Target, an H-NS histone family protein from Allochromatium: MTDIEQKSTEDLLKEKQELEQRQKEIAEQLKKAKKNSQQEALNKILDLMNTYEIEISDIAIAEKSSKKSRIKSQSAQDTKKPKFPQPPEGKKYFNPETKKSWSGRGPIDDSIRNHPDPDSLLIDK

Starting minibinder: SRMMRRMMNIAIVKYQTTILNVLIEIQELIIKYVLPEKFRKEARMLLDDSLEQKNNLPTLEDTDDDDAVKAGTDYYKKLLTFTKILVLRIKNQ

Folding the sequences together gives this model.
């Protein structure tokens, strides 16, 4: 067994440069694979939207209603239904500014849940 | 008539459930595969809200309550709008 071929400093530098080039090439291939996966996901999203007739044409209307006050995550520990007070018998909540209501069943709109004085929203059913 | 309105509410409740599940799937796809982190964060916020409110969707037992059915409709339309905007921003980046 002979290990007579000792690499010079120049040979080691060339080998290092080749390894760096290979690393760069692998990073490019990985980037392309991630981009392809994103393209596939976008295509599936568009297919879902077409299947259920979800159209993108209403974007201008939505941009003003998409404000930041919507999402407050407390999902980690308590995922059960939030306890907003049930309306009294024969009553429901109604916000006249937003025209949203809550009878005690179904999702509660944020304009009711986050209202500073929810009792003022109570009306007869 | 009340019978006709209840039958329409049954169809609406079934559609609400279907659409919410589709929107959740879209949000999950964005989180898993979409490269920019800003879009993943937005999708995660939408997903957290969607999962919380899925428990509040009207059921077939609620079809006699027009307000509950309308609340479900109002909610899914808002969520649909936000998800559409997010998808468009990702597509047009």
């Amino acid at each position: 067994m002979t290990d007579i071929e000792q690499k010079s400093t120049e040979d080691l530098l060339k080998e290092k440069q080749e390894l760096e080039q290979r690393q760069k090439e692998i990073a490019e291939q990985l980037k392309k694979a991630k981009k392809n996966s994103q393209q596939e996901a976008l295509n599936k999203i568009l297919d879902l939207m077409n299947t259920y007739e979800i159209e993108i044409s209403d974007i201008a209307i939505a941009e003003k209603s998409s404000k930041k006050s919507r999402i407050k995550s407390q999902s980690a520990q308590d995922t059960k239904k939030p306890k907003f007070p049930q309306p009294p018998e024969g009553k429901k909540y109604f916000n006249p500014e937003t025209k949203k209501s809550w009878s005690g069943r179904g999702p509660i709109d944020d304009s009711i849940r986050n209202h500073p004085d929810p009792d003022s929203l109570l009306i007869d059913k | 008539s009340r019978m006709m309105r209840r039958m329409m509410n049954i169809a609406i409740v079934k559609y609400q459930t279907t659409i919410l599940n589709v929107l959740i799937e879209i949000q999950e796809l964005i989180i898993k595969y979409v490269l920019p982190e800003k879009f993943r964060k937005e999708a995660r916020m939408l997903l957290d809200d969607s999962l919380e409110q899925k428990n509040n969707l009207p059921t077939l037992e609620d079809t006699d309550d027009d307000d509950a059915v309308k609340a479900g409709t109002d909610y899914y339309k808002k969520l649909l709008t936000f998800t559409k905007i997010l998808v468009l921003r990702i597509k047009n980046q």

All structures here were computed, so every effect on binding is a prediction rather than a measurement.

## Trial 1: Lys84→Arg

Lys84→Arg, in binder helix 3, came out behind the starting design in the prediction and was discarded. The lysine had formed a salt bridge with target Asp58, hydrogen-bonded to the Glu55 backbone and rested against Glu55 and Ile56. The variant could not be placed reliably, suggesting that positive charge alone was insufficient here.

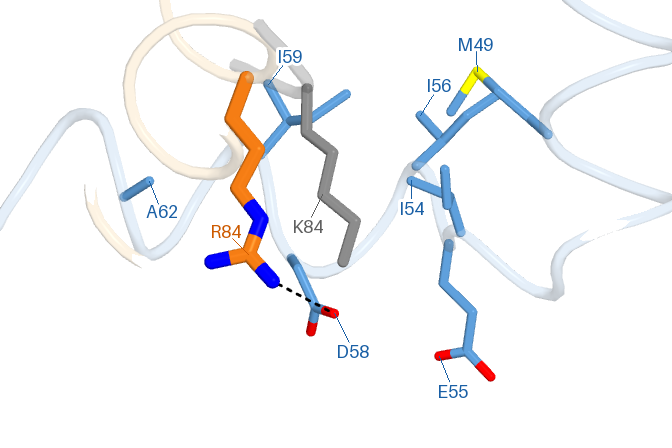
Lys84→Arg near target Glu55, Ile56 and Asp58, with the old side chain gray, the new one orange and target residues blue. The close-ups each come from a single predicted structure, whose polar contacts are dashed; the discussion ignores those that don't recur across predictions.

## Trial 2: Glu25→Arg

Glu25→Arg, in binder helix 1, was predicted to boost binding and was carried forward. Arginine kept the contact with target Leu48 but gave up a salt bridge to Lys44. The binder shifted: its Ile26 reached target Met49, and its Leu35 replaced Val34 against target Gln38. The benefit may have come from this repositioning.

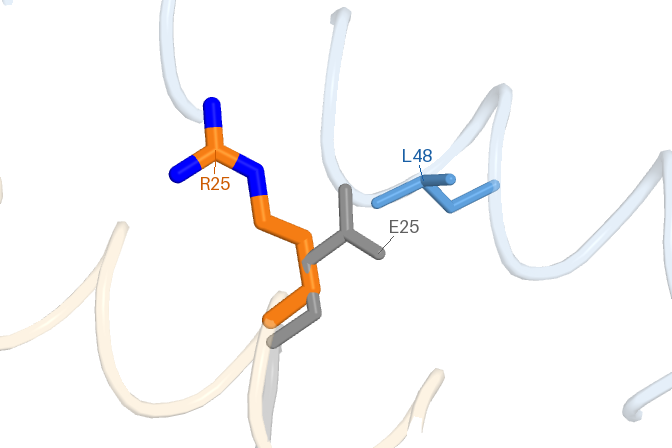
Glu25→Arg beside target Leu48, with the old binder overlaid on the new pose.

## Trial 3: Lys77→Tyr

Lys77→Tyr, in binder helix 3, came out far behind the best design so far in the prediction and was dropped. Lys77 had no consistent target partner, and the variant had no dependable modeled position, so contacts did not explain the loss.

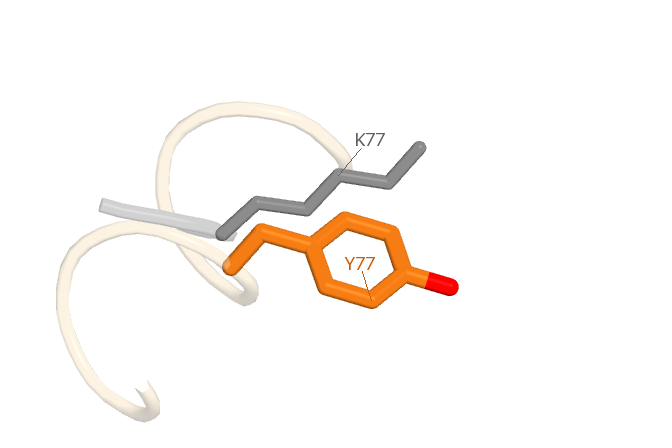
Lys77→Tyr overlaid on the earlier pose, with no target residue close enough to draw.

## Trial 4: Thr59→Ser

The binder loop mutation Thr59→Ser was predicted to diminish binding greatly and was rejected. It removed only a methyl group from a residue without lasting target contact, yet the binder's placement became uncertain. The cause was unclear.

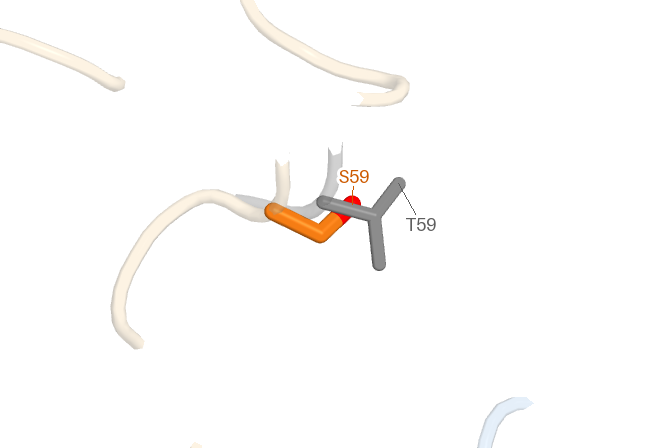
Thr59→Ser on the earlier pose, with no target residue in drawing range.

## Trial 5: Glu52→Thr

With Glu52→Thr in helix 2, the binder fell far behind in the prediction, so glutamate stayed. It had lain along target Ser101, Trp102 and Ser103, hydrogen-bonding to the backbone of the latter two and to the Ser103 side chain. The variant had no reliable placement; shorter, uncharged threonine probably could not sustain that network.

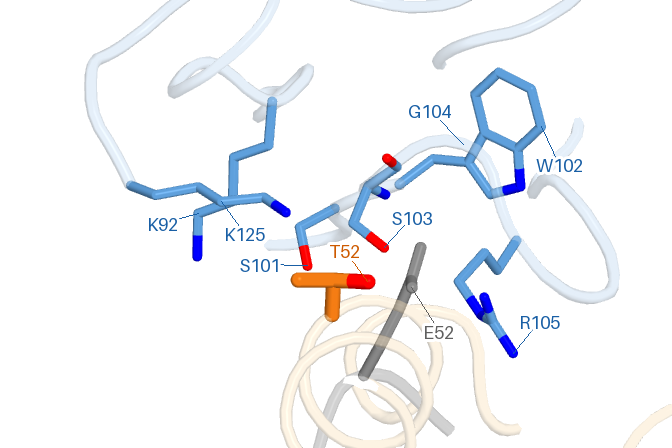
Glu52→Thr on the earlier pose, near target Ser101, Trp102 and Ser103.

## Trial 6: Gly72→Tyr

Gly72→Tyr, in binder helix 3, sharply diminished predicted binding and was discarded. Glycine had made no persistent target contact, and the variant complex was poorly defined. There may have been no room for an aromatic ring where there had been no side chain.

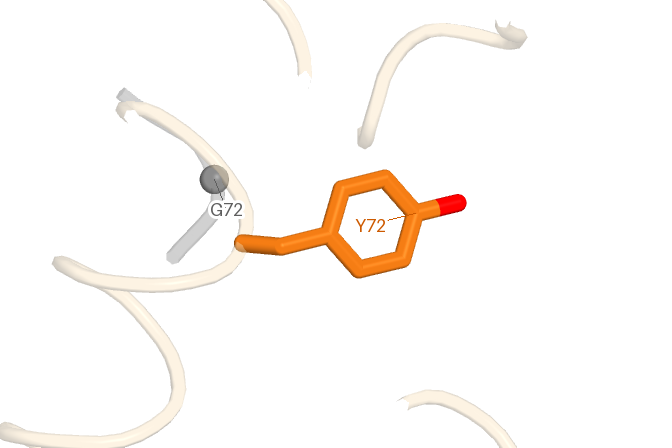
Gly72→Tyr on the earlier pose, with no target residue near enough to show.

## Trial 7: Phe82→Lys

Phe82→Lys, in binder helix 3, came out ahead in the prediction and joined Arg25 in the best design so far. Phe82 had touched target Ser66 in the starting design, but neither residue engaged the target consistently in this comparison. The gains lay elsewhere: binder Leu35 met target Lys35 and hydrogen-bonded through its backbone to Gln38, while binder Lys91 reached target Leu46. Replacing a hydrophobic ring with a charged, water-compatible side chain may have favored this arrangement indirectly.

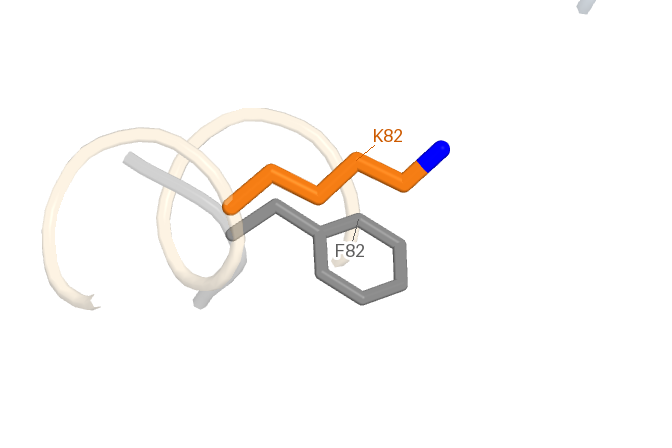
Phe82→Lys, with no target residue close enough to draw.

## Trial 8: Ala71→Gly

Ala71→Gly, in binder helix 3, left predicted binding essentially unchanged and was not adopted. Both residues only grazed target Pro107, suggesting that the alanine methyl group contributed little.

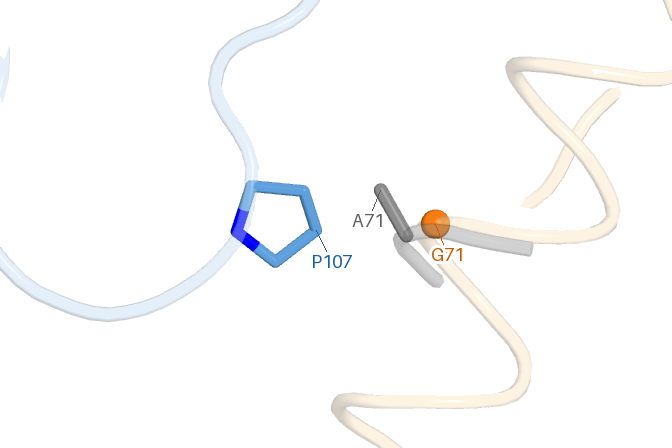
Ala71→Gly beside target Pro107.

## Trial 9: Lys84→Ile

Lys84→Ile was predicted to diminish binding and was set aside. Isoleucine preserved packing with target Ile54 and Ile59 and added Met49, but lost the Asp58 salt bridge and the hydrogen bond to the Glu55 backbone. Binder Ile26 and Lys91 also parted from target Met49 and Leu46, respectively. Hydrophobic contact apparently could not replace the lysine's polar interactions.

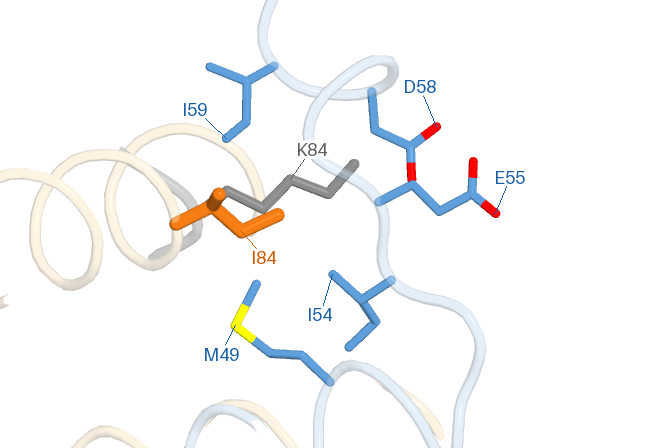
Lys84→Ile among target Met49, Ile54, Glu55, Asp58 and Ile59.

## Trial 10: Gly72→Tyr

Retried with Lys82 present, Gly72→Tyr again came out far behind in the prediction and was dropped. Binder Gly72 now brushed target Pro107, whereas the tyrosine variant could not be positioned with confidence, consistent with a lack of space.

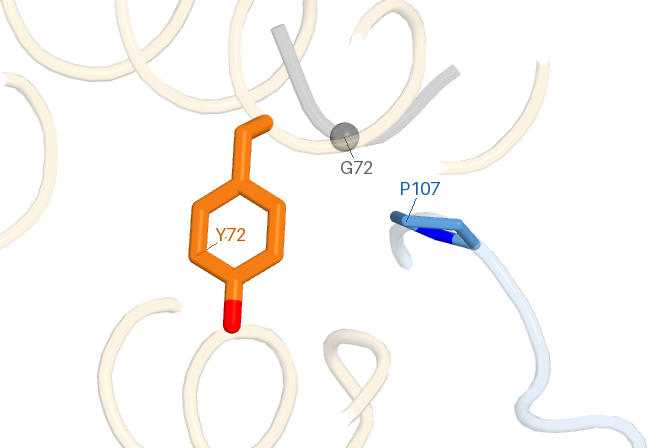
Gly72→Tyr on the earlier pose, beside target Pro107.

## Trial 11: Arg25→Glu

The reversion Arg25→Glu boosted predicted binding and gave the new best design so far. Both side chains lay against target Leu48, and the original salt bridge to Lys44 did not return, so contacts did not explain the gain. Arginine had been favored alongside binder Phe82 and glutamate was favored alongside Lys82, indicating that the preference depended on the rest of the binder.

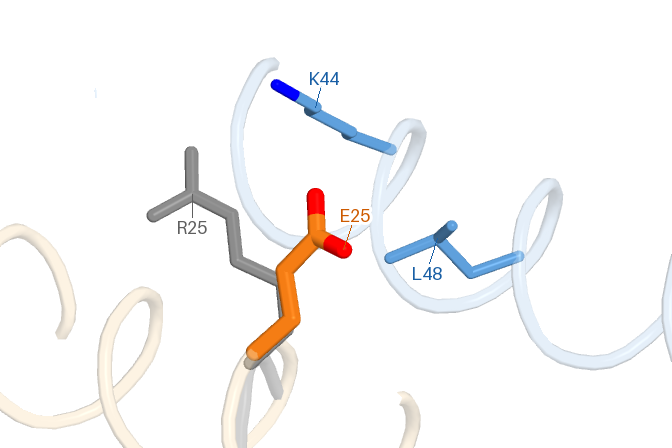
Arg25→Glu near target Lys44 and Leu48.

## Trial 12: Glu52→Tyr

Glu52→Tyr put the binder far behind in the prediction and was rejected. Tyrosine leaned on target Arg105, abandoning the hydrogen bonds to Ser101, Trp102 and Ser103. The binder moved, its Val34 taking over some of Leu35's contacts and its Ile30 meeting target Ile45. Together with the threonine result, this suggested a specific need for the glutamate carboxylate, which can accept several hydrogen bonds at once.

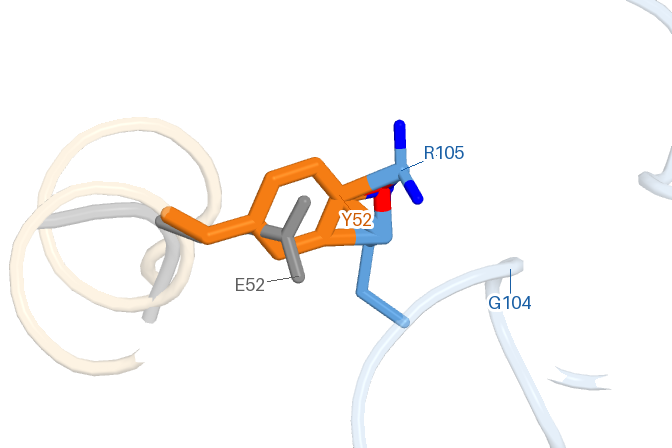
Glu52→Tyr near target Gly104 and Arg105, with the old binder overlaid on the new pose.

## Trial 13: Thr59→Ser

This time Thr59→Ser came out about level in the prediction, and threonine was retained. Serine added a hydrogen bond to target Asp109, while the binder's Asn56 backbone lost one to target Lys100. A close approach of like charges, binder Asp65 and target Asp110, also disappeared. These effects may have canceled, although they did not explain the large loss in trial 4.

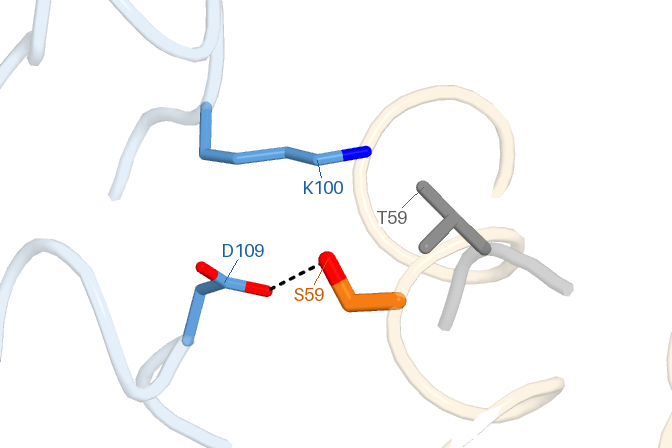
Thr59→Ser near target Lys100 and Asp109, with the old binder overlaid on the new pose.

## Trial 14: Gly72→Tyr

With Glu25 restored, Gly72→Tyr was still predicted to diminish binding greatly and was not kept. Tyrosine lost the glycine's light touch on target Pro107 and found no stable partner. The binder shifted, separating its Ile26 from target Met49 and its Leu35 from target Lys34 and Lys35. Bulk here seemed to disturb the wider interface.

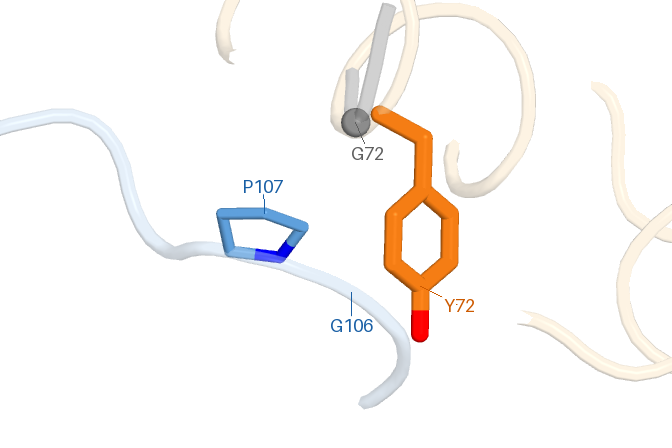
Gly72→Tyr near target Gly106 and Pro107, with the old binder overlaid on the new pose.

## Trial 15: Tyr33→Asn

The prediction placed Tyr33→Asn, in binder helix 1, far behind, and tyrosine remained. It had covered target Ser37 and Ala41, small residues one helical turn apart. The variant lacked a trustworthy placement, perhaps because small, polar asparagine could not supply the ring's broad surface.

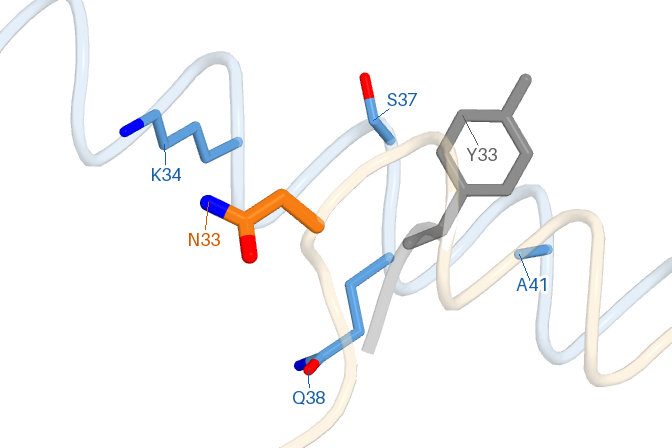
Tyr33→Asn on the earlier pose, near target Ser37 and Ala41.

## Trial 16: Leu35→Pro

Leu35→Pro, in a binder loop, diminished predicted binding and was discarded. Leucine had contacted target Lys34, Lys35 and Gln38, with a hydrogen bond from its backbone to Gln38. Proline kept only the packing against Gln38, plausibly because it has less reach, restricts the loop and lacks a backbone NH.

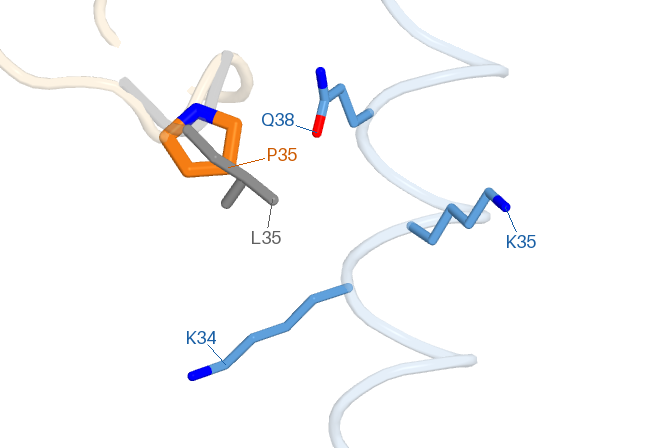
Leu35→Pro beside target Lys34, Lys35 and Gln38.

## Trial 17: Asp49→Ile

Asp49→Ile, in binder helix 2, came out behind in the prediction and was dropped. Aspartate had formed a salt bridge with target Arg105, whereas uncharged isoleucine found no regular partner. Nearby binder Glu52 also lost contacts with target Ser101 and Trp102, suggesting that Asp49 helped to position it. A regained salt bridge between binder Glu25 and target Lys44 did not compensate.

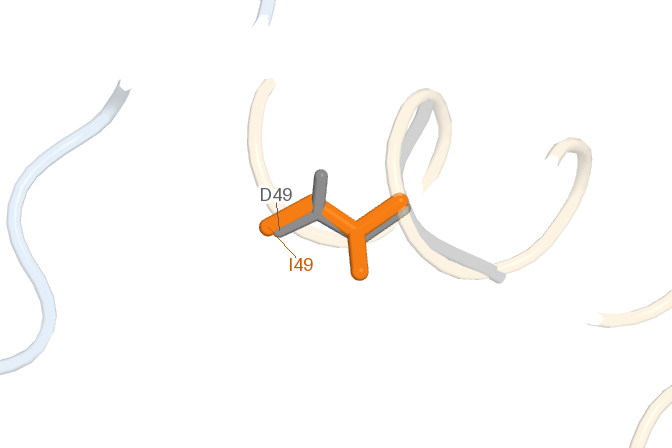
Asp49→Ile, with the old binder overlaid on the new pose and no target residue in drawing range.

## Trial 18: Val87→Ile

Val87→Ile, in binder helix 3, was predicted to diminish binding severely, so valine stayed. Both residues sat against target Ile45 and Met49, but the binder shifted. Its Lys84 lost the salt bridge to target Asp58 and its Asn56 the hydrogen bond to target Lys100, while its Glu25 and Ile90 gained target Lys44 and Leu42, respectively. One extra carbon may have been too much for a snug hydrophobic site.

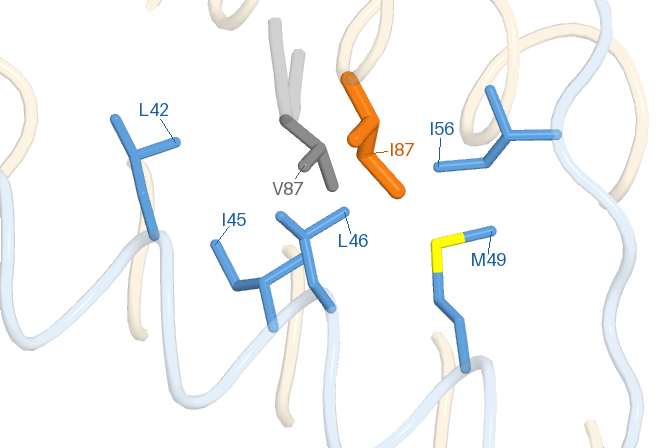
Val87→Ile among target Leu42, Ile45, Leu46, Met49 and Ile56.

## Trial 19: Lys91→Ala

Lys91→Ala, in binder helix 3, came out behind in the prediction and was not adopted. Lysine had spanned target Leu42 and Leu46, probably using its long hydrocarbon stem, whereas alanine reached only Leu42. Binder Glu52 and Asn56 also lost a contact each, with target Ser103 and Lys100, although binder Glu25 regained its salt bridge to target Lys44.

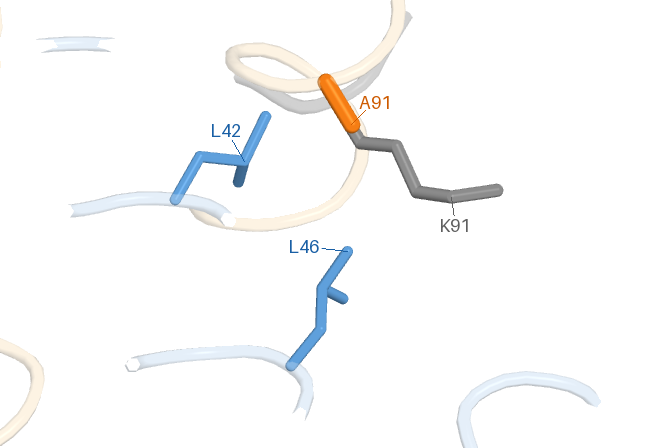
Lys91→Ala beside target Leu42 and Leu46.

## Final design

The best design overall was that of trial 11: SRMMRRMMNIAIVKYQTTILNVLIEIQELIIKYVLPEKFRKEARMLLDDSLEQKNNLPTLEDTDDDDAVKAGTDYYKKLLTKTKILVLRIKNQ

It came out far ahead of the start in the prediction, with a confidently modeled interface. Because position 25 had reverted, Phe82→Lys was the only net mutation, and it apparently acted without steadily touching the target.

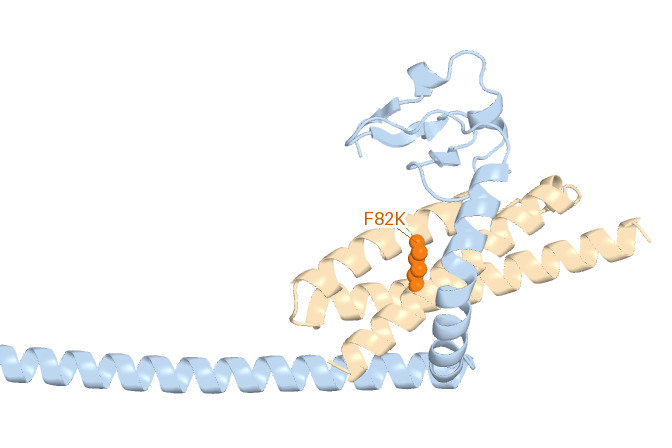
The final complex, with the target pale blue, the binder pale orange and the Phe82→Lys side chain as orange spheres.

## What the predictions favored

Against the target's helices, the predictions favored closely fitted, largely hydrophobic side chains: an aromatic ring at binder position 33, leucine at 35, compact valine at 87 and a long side chain at 91. Binder Ile19, Val22, Ile26 and Leu29 extended this surface but were never varied. At position 84, lysine combined packing with polar bonds to target Glu55 and Asp58, and neither arginine nor isoleucine matched it.

Against the target's strand and loop from Lys99 to Pro107, the predictions favored acidic binder residues: Glu52 for hydrogen bonds to target Ser101 through Ser103, and Asp49 for a salt bridge to target Arg105. Lysine was preferred to phenylalanine at binder position 82, while effects at 25 and 59 depended on context. The changes to avoid, as modeled, were removing the carboxylate at 49 or 52, shortening residues 33, 35 or 91, enlarging Val87, and placing tyrosine at 72 or 77.